# Design review of a nanobody against a DUF2949 domain-containing protein

A tryptophan on a helix is the most distinctive residue of this site on the target, a DUF2949 domain-containing protein from Cyanophyceae. Its broad indole ring lies against the CDR3 loop of the starting nanobody. All structures and binding effects described here are computed, and however plausible they seem, none is a measurement.

Target sequence: MPEPTHLIQFLTDELQVSSNSIALALQHCEQSPNLLPIVLWQYGLINLTELEQTFDWMAASTCVVSNLHYICPS

Starting nanobody: ELQLVESGGGLVQAGGSLTVSCAASGFTFSDHLMGWSRQAPGKERELVAYISSKGNALYEDTVKGRFTISRDNAKNTLYLQMNSLKPEDTAMYYCARADEYIVGVLYWGQGTQVTVSG

The predicted pose of the binder on its target:
């Protein structure tokens, strides 16, 4: 699972989600941050296409670590 | 017509394993984000595991490492493999599909009961 700051940076930089929207969603997923993308979608802060992109980004980030490469599970 | 039909629930001892299935029809299965939610007696329905159209999965913290969501696009079927089951996993398990047009809306099936004893 990527660190929260990397996920937040992806949401702001790639998906253009406002910091206020992210703060709202974080208040509602304090106990399960792995589900932040779904919470964002449930509040209408990202659309379904953006939700899919976030799933893909999180999977890719888990598969790539620093200068070491490993095959992503498929 | 959209249909989601869950099956495979039952009674299992703590530490045991069980796979629940969701047969889907009425839409292009391979194009949709889908997942599993559960509702324990007296509690609100909670997200468990969700999988993108491309097969990438996210898990609720308490099931990560024990549960595996998967999809078989050839059979239009969604699976949840549950290992190392605990009494706290006892719930009605619902198959869900994200609505393509209305943000935040999930369609659900009827549910399948999983009961973990011991």
């Amino acid at each position: 699972m990527p660190e929260p700051t990397h996920l937040i940076q992806f949401l702001t930089d790639e998906l253009q989600v406002s910091s206020n929207s992210i703060a709202l969603a974080l208040q509602h997923c304090e106990q399960s941050p792995n589900l932040l993308p779904i919470v964002l979608w449930q509040y209408g802060l990202i659309n379904l296409t953006e939700l899919e992109q976030t799933f893909d980004w999180m999977a890719a980030s888990t598969c790539v670590v620093s200068n070491l490469h490993y095959i992503c599970p498929s | 017509e959209l249909q989601l039909v869950e099956s495979g629930g039952g009674l299992v001892q703590a530490g045991g394993s069980l796979t629940v299935s969701c047969a889907a029809s009425g839409f292009t299965f391979s194009d949709h984000l889908m997942g599993w939610s559960r509702q324990a007696p007296g509690k609100e329905r909670e997200l468990v595991a969700y999988i993108s159209s491309k097969g990438n999965a996210l898990y609720e913290d308490t099931v990560k490492g024990r549960f595996t969501i998967s999809r078989d696009n050839a059979k239009n079927t969604l699976y949840l493999q549950m290992n190392s089951l605990k009494p706290e996993d006892t719930a009605m398990y619902y198959c869900a599909r994200a609505d393509e047009y209305i943000v935040g809306v999930l369609y659900w099936g009827q549910g399948t009961q999983v009961t973990v004893s011991g």

Numbering runs sequentially along each chain, without an antibody scheme, and every substitution is in the binder. At the start, binder A98, V103 and L106 surround that tryptophan, target W41. Binder L33 in CDR1 and several CDR2 residues gather around target F55, while binder S53 and K54 meet the acidic target residues E52 and D56. From the framework, binder L47 rests on target L35 and I38.

Mutant 1. N56Y with L58I is predicted to strengthen binding and becomes the current lead. Binder position 56 gives up a hydrogen bond to target D56, but still covers target F55 and A59, now with an aromatic ring. At binder position 58, isoleucine keeps target F55 and M58 and trades target P37 for M1 and L35. Elsewhere, binder Y50 leaves target F55, while binder K54 and D61 settle against target D56 and Q31, respectively. A better fit to this largely nonpolar surface is a reasonable inference, though neither substitution can be credited alone.

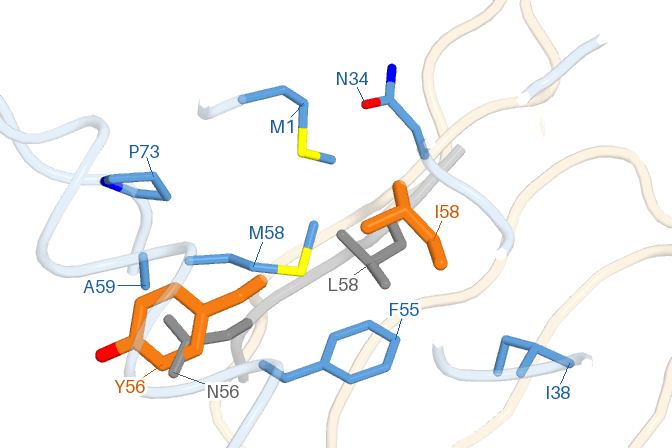
L58I and N56Y are shown with old side chains in gray, new ones in orange, and target residues including M1, F55, M58 and A59 in blue. Here and below, any dashes link polar atoms that lie close in one sampled model; the text counts only contacts that most of the models share.

Mutant 2. L33M with I51F leaves predicted binding about the same, and the current lead stays. Methionine preserves the leucine's contacts with target L51 and F55 and also reaches target W41. Binder I51 only grazes target F55, and its replacement finds no lasting partner. Binder I58 shifts from target M1 to N34. The extra reach toward the tryptophan brings no net benefit in this pair.

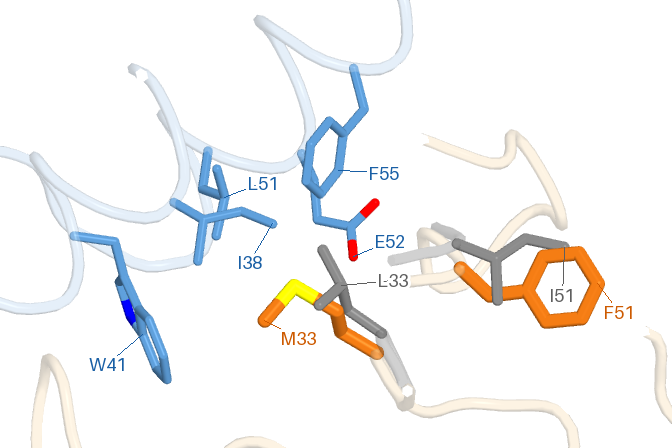
L33M and I51F are shown with target I38, W41, L51, E52 and F55.

Mutant 3. Y59W with A98G is computed to be strongly unfavorable and is dropped. In the current lead, binder Y59 brushes target M1, N34 and L35, and binder A98 sits against target W41. The mutant cannot be placed reliably on the target, so its contacts are unknown. Glycine removes a methyl group and may loosen CDR3, while tryptophan may crowd CDR2, and either could be responsible.

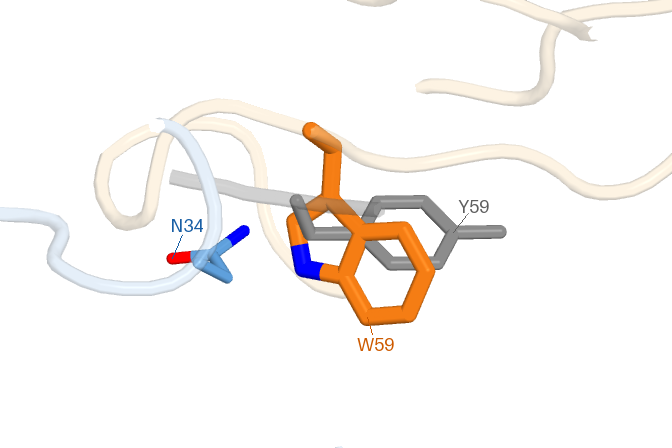
Y59W is shown with target N34.

Mutant 4. Y59F with G104S is computed to be neutral and is not carried forward. Binder position 59 remains marginal, just skimming target N34 and L35. Binder G104 shares a backbone-to-backbone hydrogen bond with target W41; serine also bonds to that backbone and lies against target W41 and Q42. However, binder V103 loses target W41 and G44, and binder D61 loses target Q31, so the gains and losses may cancel.

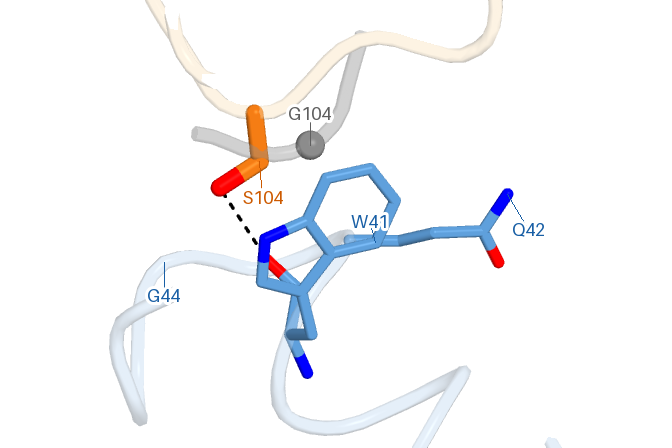
G104S is shown with target W41, Q42 and G44.

Mutant 5. Together, Y50F, I51N and S53D are predicted to weaken binding, so the current lead stands. Binder position 50 touches target I38 with or without its hydroxyl, and position 51 loses only a faint contact with target F55. The sharper change is at binder position 53, where hydrogen bonds to target E52 give way to two carboxylates close together. Repulsion is a plausible cause, although it is not isolated, and binder I58 and D61 also lose target M58 and Q31, respectively.

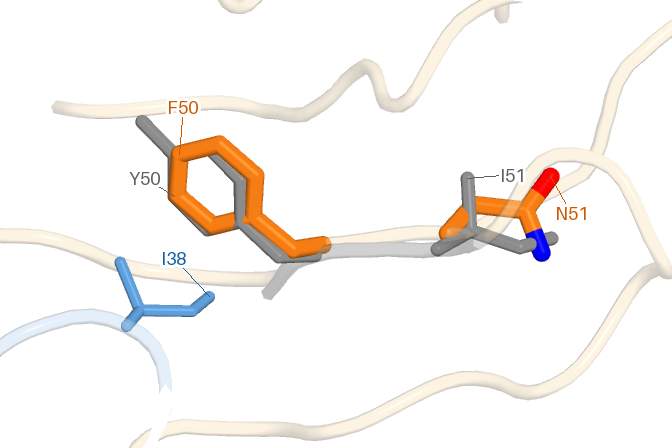
Y50F and I51N are shown with target I38.

Mutant 6. I58Y with I102M is predicted to weaken binding greatly and is set aside. Binder I58 nestles among target M1, L35, F55 and M58, whereas binder I102 hardly reaches target W41. No dependable arrangement of the mutant complex emerges. Because position 58 is the more engaged of the two, an oversized ring there is the likelier explanation, but the methionine is not excluded.

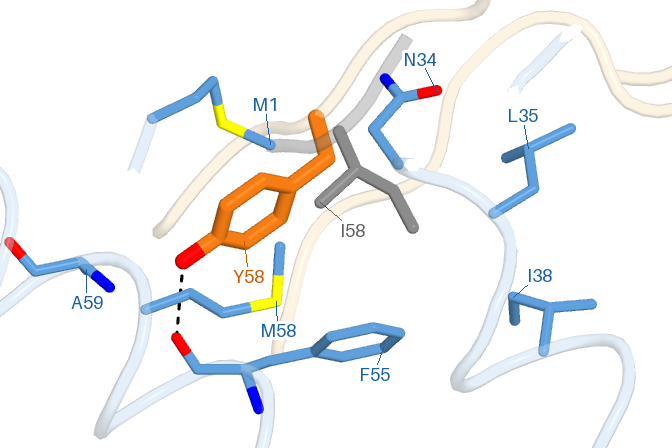
I58Y is shown with target residues including M1, L35, F55 and M58.

Mutant 7. V103I alone makes no appreciable difference to predicted binding and is not adopted. Both side chains contact target W41, G44 and N47, so the added carbon is accommodated without finding a new partner. Over in CDR2, binder Y56 gains a hydrogen bond to target T62, while binder I58 slips away from target M1.

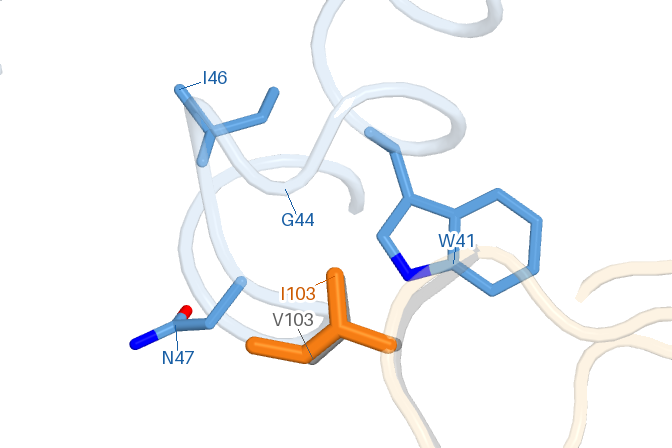
V103I is shown with target W41, G44, I46 and N47.

Mutant 8. The pairing of I58V and Y59N is computed to be unfavorable and is discarded. Valine keeps target M1 and picks up target N34, but no longer reaches target L35, F55 or M58. Binder position 59, already peripheral, retains just a glancing contact with target N34. The shorter side chain at 58 probably leaves the hydrophobic patch underfilled, though losing the neighboring ring may also matter.

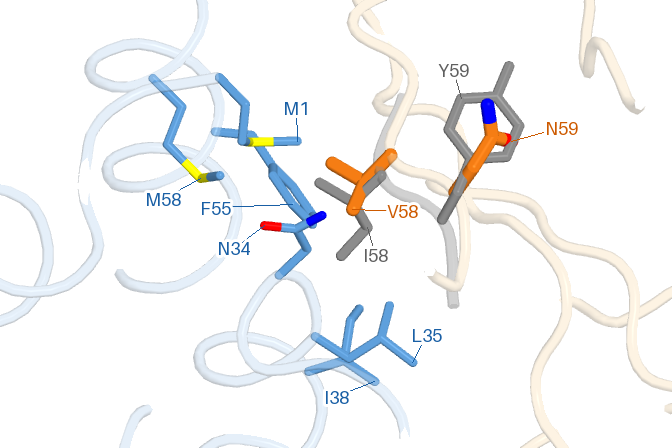
I58V and Y59N are shown with target M1, N34, L35, I38, F55 and M58.

Mutant 9. With A98P, predicted binding is essentially unchanged, and the current lead is retained. Proline holds the alanine's contact with target W41 and extends to target L48, while a backbone hydrogen bond appears between binder L33 and target E52. CDR3 seems to tolerate the small, rigid ring, but the added contacts yield no clear advantage here.

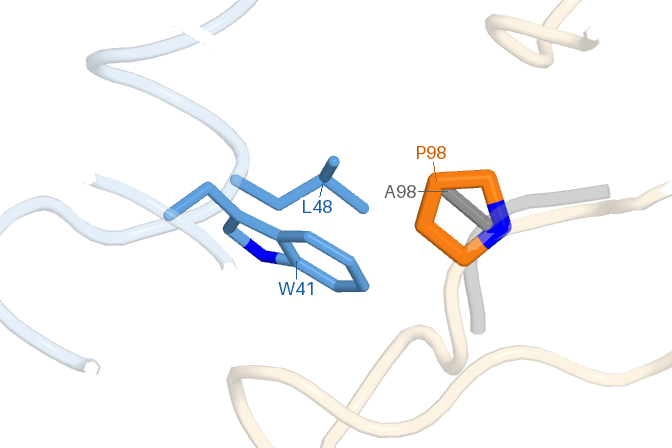
A98P is shown with target W41 and L48.

Mutant 10. Y56W with I58F is computed to be highly unfavorable and is not kept. In the current lead, binder Y56 covers target F55 and A59, and binder I58 meets the same phenylalanine along with target M1, L35 and M58. Enlarging both leaves the binder without a trustworthy placement. Crowding would fit both this result and mutant 6, although neither tests an aromatic residue at 58 by itself.

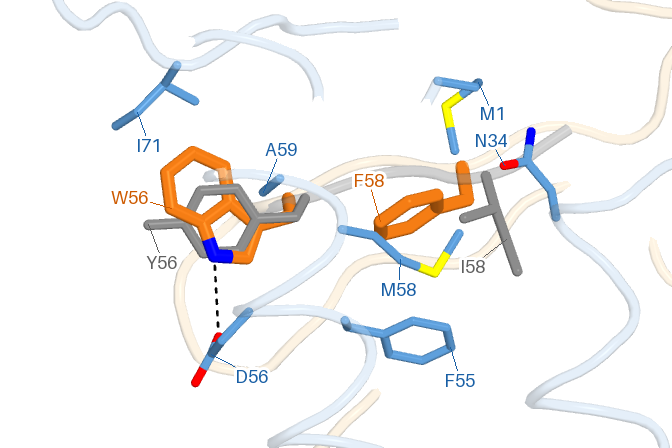
I58F and Y56W are shown with target residues including M1, F55, M58 and A59.

Mutant 11. L106F is predicted to strengthen binding, and this mutant takes over as the current lead. Leucine touches only target W41, whereas phenylalanine spans target I38, W41 and Q42. As the sole substitution, it earns the credit. The likely reason is that a flat aromatic ring covers the indole and the adjoining helix surface more fully than a branched aliphatic side chain does.

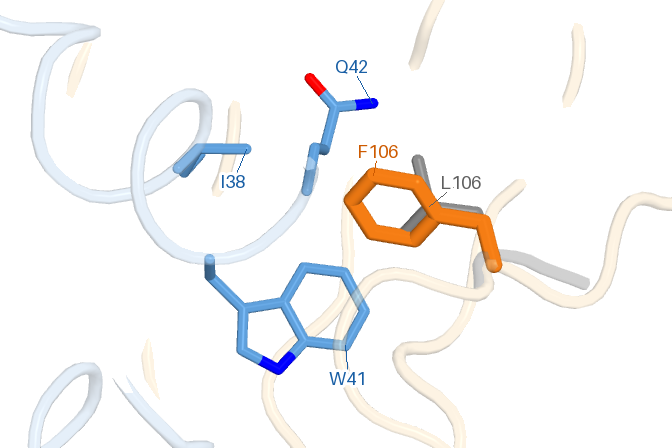
L106F is shown with target I38, W41 and Q42.

Mutant 12. S52D with V103I is computed to be favorable, and both enter the current lead. Binder position 103 again keeps target W41, G44 and N47. Aspartate at 52 stays against target F55 but brings negative charge near target D56. Meanwhile, binder S53 loses its hydrogen bonds to target E52, and binder K54 loses packing with target D56 while keeping their salt bridge. These contacts do not explain the improvement. V103I is neutral in an earlier background, which hints at a role for S52D or the combination without settling it.

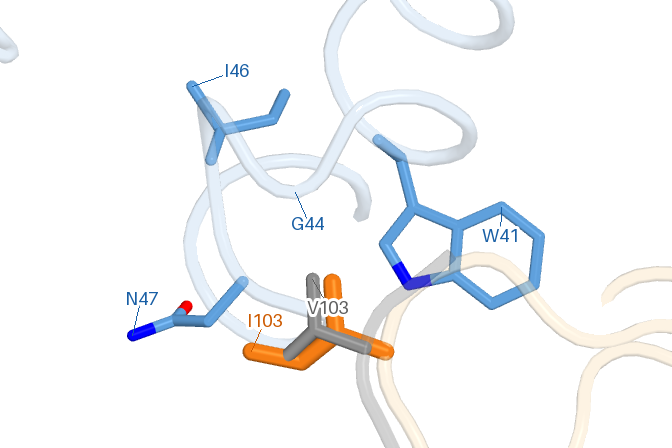
V103I is shown with target W41, G44, I46 and N47.

Mutant 13. D52E with A57R is predicted to weaken binding sharply, and neither is retained. Glutamate still touches target F55, and binder position 57 has no persistent target contact as either alanine or arginine. The losses lie elsewhere: binder L33, Y56 and I58 part from target L51, F55 and I38, respectively. One or both longer side chains may displace CDR2 and so disturb the hydrophobic contacts indirectly.

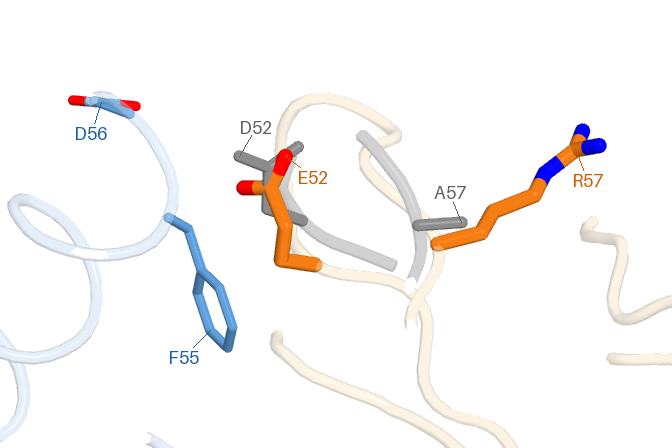
D52E and A57R are shown with target F55 and D56.

Mutant 14. Combining A98W and I102Y is computed to be very unfavorable, leaving the current lead in place. Binder A98 fits directly against target W41, which binder I102 only skims. The mutant's position on the target is too uncertain for contacts to be read. Since proline is tolerated at 98, the space may admit a compact ring but not an indole, although the tyrosine could contribute too.

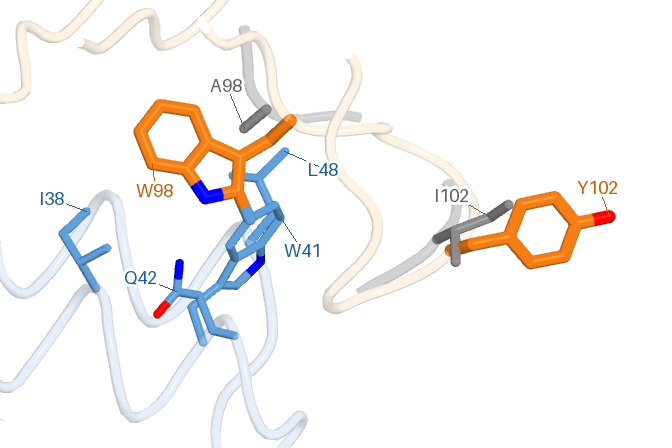
A98W and I102Y are shown with target I38, W41, Q42 and L48.

Mutant 15. The triple substitution S53K, K54N and A98P is predicted to strengthen binding and becomes the current lead. Binder position 53 has no stable partner before or after. Position 54 exchanges its salt bridge to target D56 for contact with target Y70, and proline again adds target L48 to W41. Hydrogen bonds also form from binder Y56 to the backbone of target M1 and from binder D61 to target N34. Proline alone is neutral in mutant 9, so the gain may depend on the CDR2 substitutions or on the changed background.

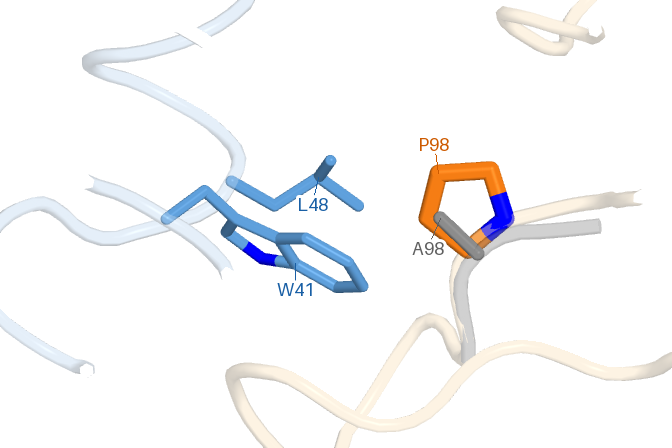
A98P is shown with target W41 and L48.

Mutant 16. D52S with N54R is computed to be about even with the current lead and is not adopted. Serine keeps target F55 and removes the like charge beside target D56, while arginine keeps target Y70 and forms a salt bridge with that aspartate. Binder L33 and K53 also gain contact with target E52. Against this, binder Y56 loses target F55 and binder I58 loses target I38. Better charge pairing may thus be offset by poorer hydrophobic fit.

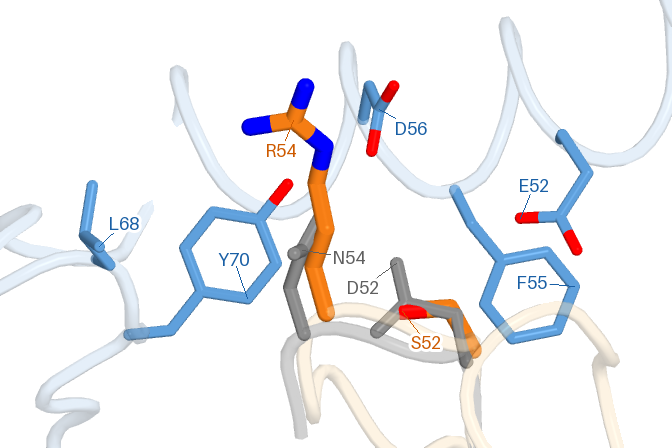
N54R and D52S are shown with target E52, F55, D56, L68 and Y70.

Mutant 17. D99E has little effect on predicted binding and is left out. Either acid makes only fleeting contact with target W41 and L48, so lengthening this side chain while preserving its charge probably changes little at the interface.

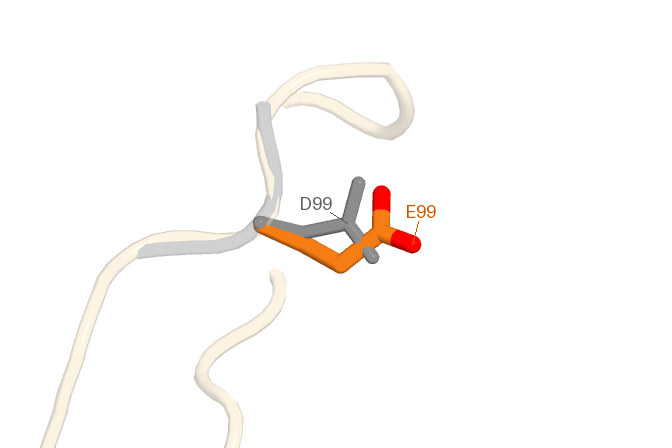
D99E is shown with no target residue near enough to be drawn.

The best design overall is mutant 15, which is predicted to bind far more strongly than the starting nanobody and has a confidently modelled interface. It carries S52D, S53K, K54N, N56Y, L58I, A98P, V103I and L106F.

Final nanobody: ELQLVESGGGLVQAGGSLTVSCAASGFTFSDHLMGWSRQAPGKERELVAYIDKNGYAIYEDTVKGRFTISRDNAKNTLYLQMNSLKPEDTAMYYCARPDEYIIGVFYWGQGTQVTVSG

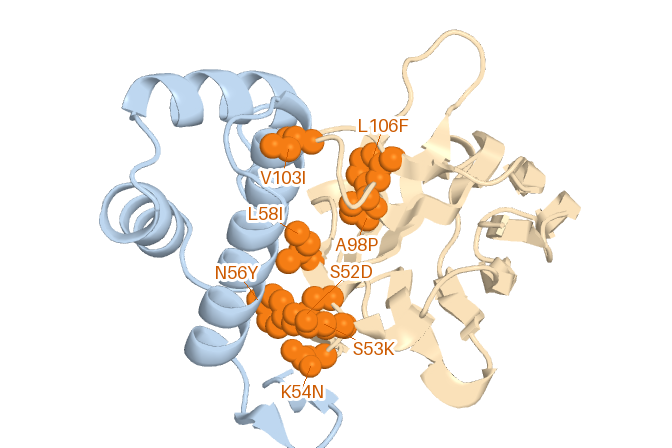
The whole final complex is shown with the target in pale blue, the binder in pale orange, and side chains that differ from the start as orange spheres.

The predictions favor close hydrophobic coverage of two target residues, W41 and F55. Around target W41, the clearest preference is for phenylalanine over leucine at binder position 106. It is supported by a compact residue at 98, alanine or proline, and a branched aliphatic one at 103, valine or isoleucine. Around target F55, the favored binder pair is tyrosine at 56 and isoleucine at 58. In the final model, the tyrosine lies against target F55, M58, A59, C63 and C72 and hydrogen-bonds to target T62 and the backbone of M1, while the isoleucine fills the space among target L35, I38, F55 and M58. Binder L33, L47 and Y50 complete the nonpolar surface, and binder Y59 and D61 hydrogen-bond to target N34.

Charge is a less dependable guide: the favored design has binder D52 near target D56 and does without the salt bridge from binder position 54. The predictions argue against an aromatic residue or valine at binder position 58, tryptophan at 56, glycine or tryptophan at 98, aspartate at 53, and glutamate at 52 paired with arginine at 57. Each of these cautions rests on mutants with several substitutions. On balance, the predictions favor side chains sized to fit the two hydrophobic patches, with polar contacts added only where they leave that fit intact.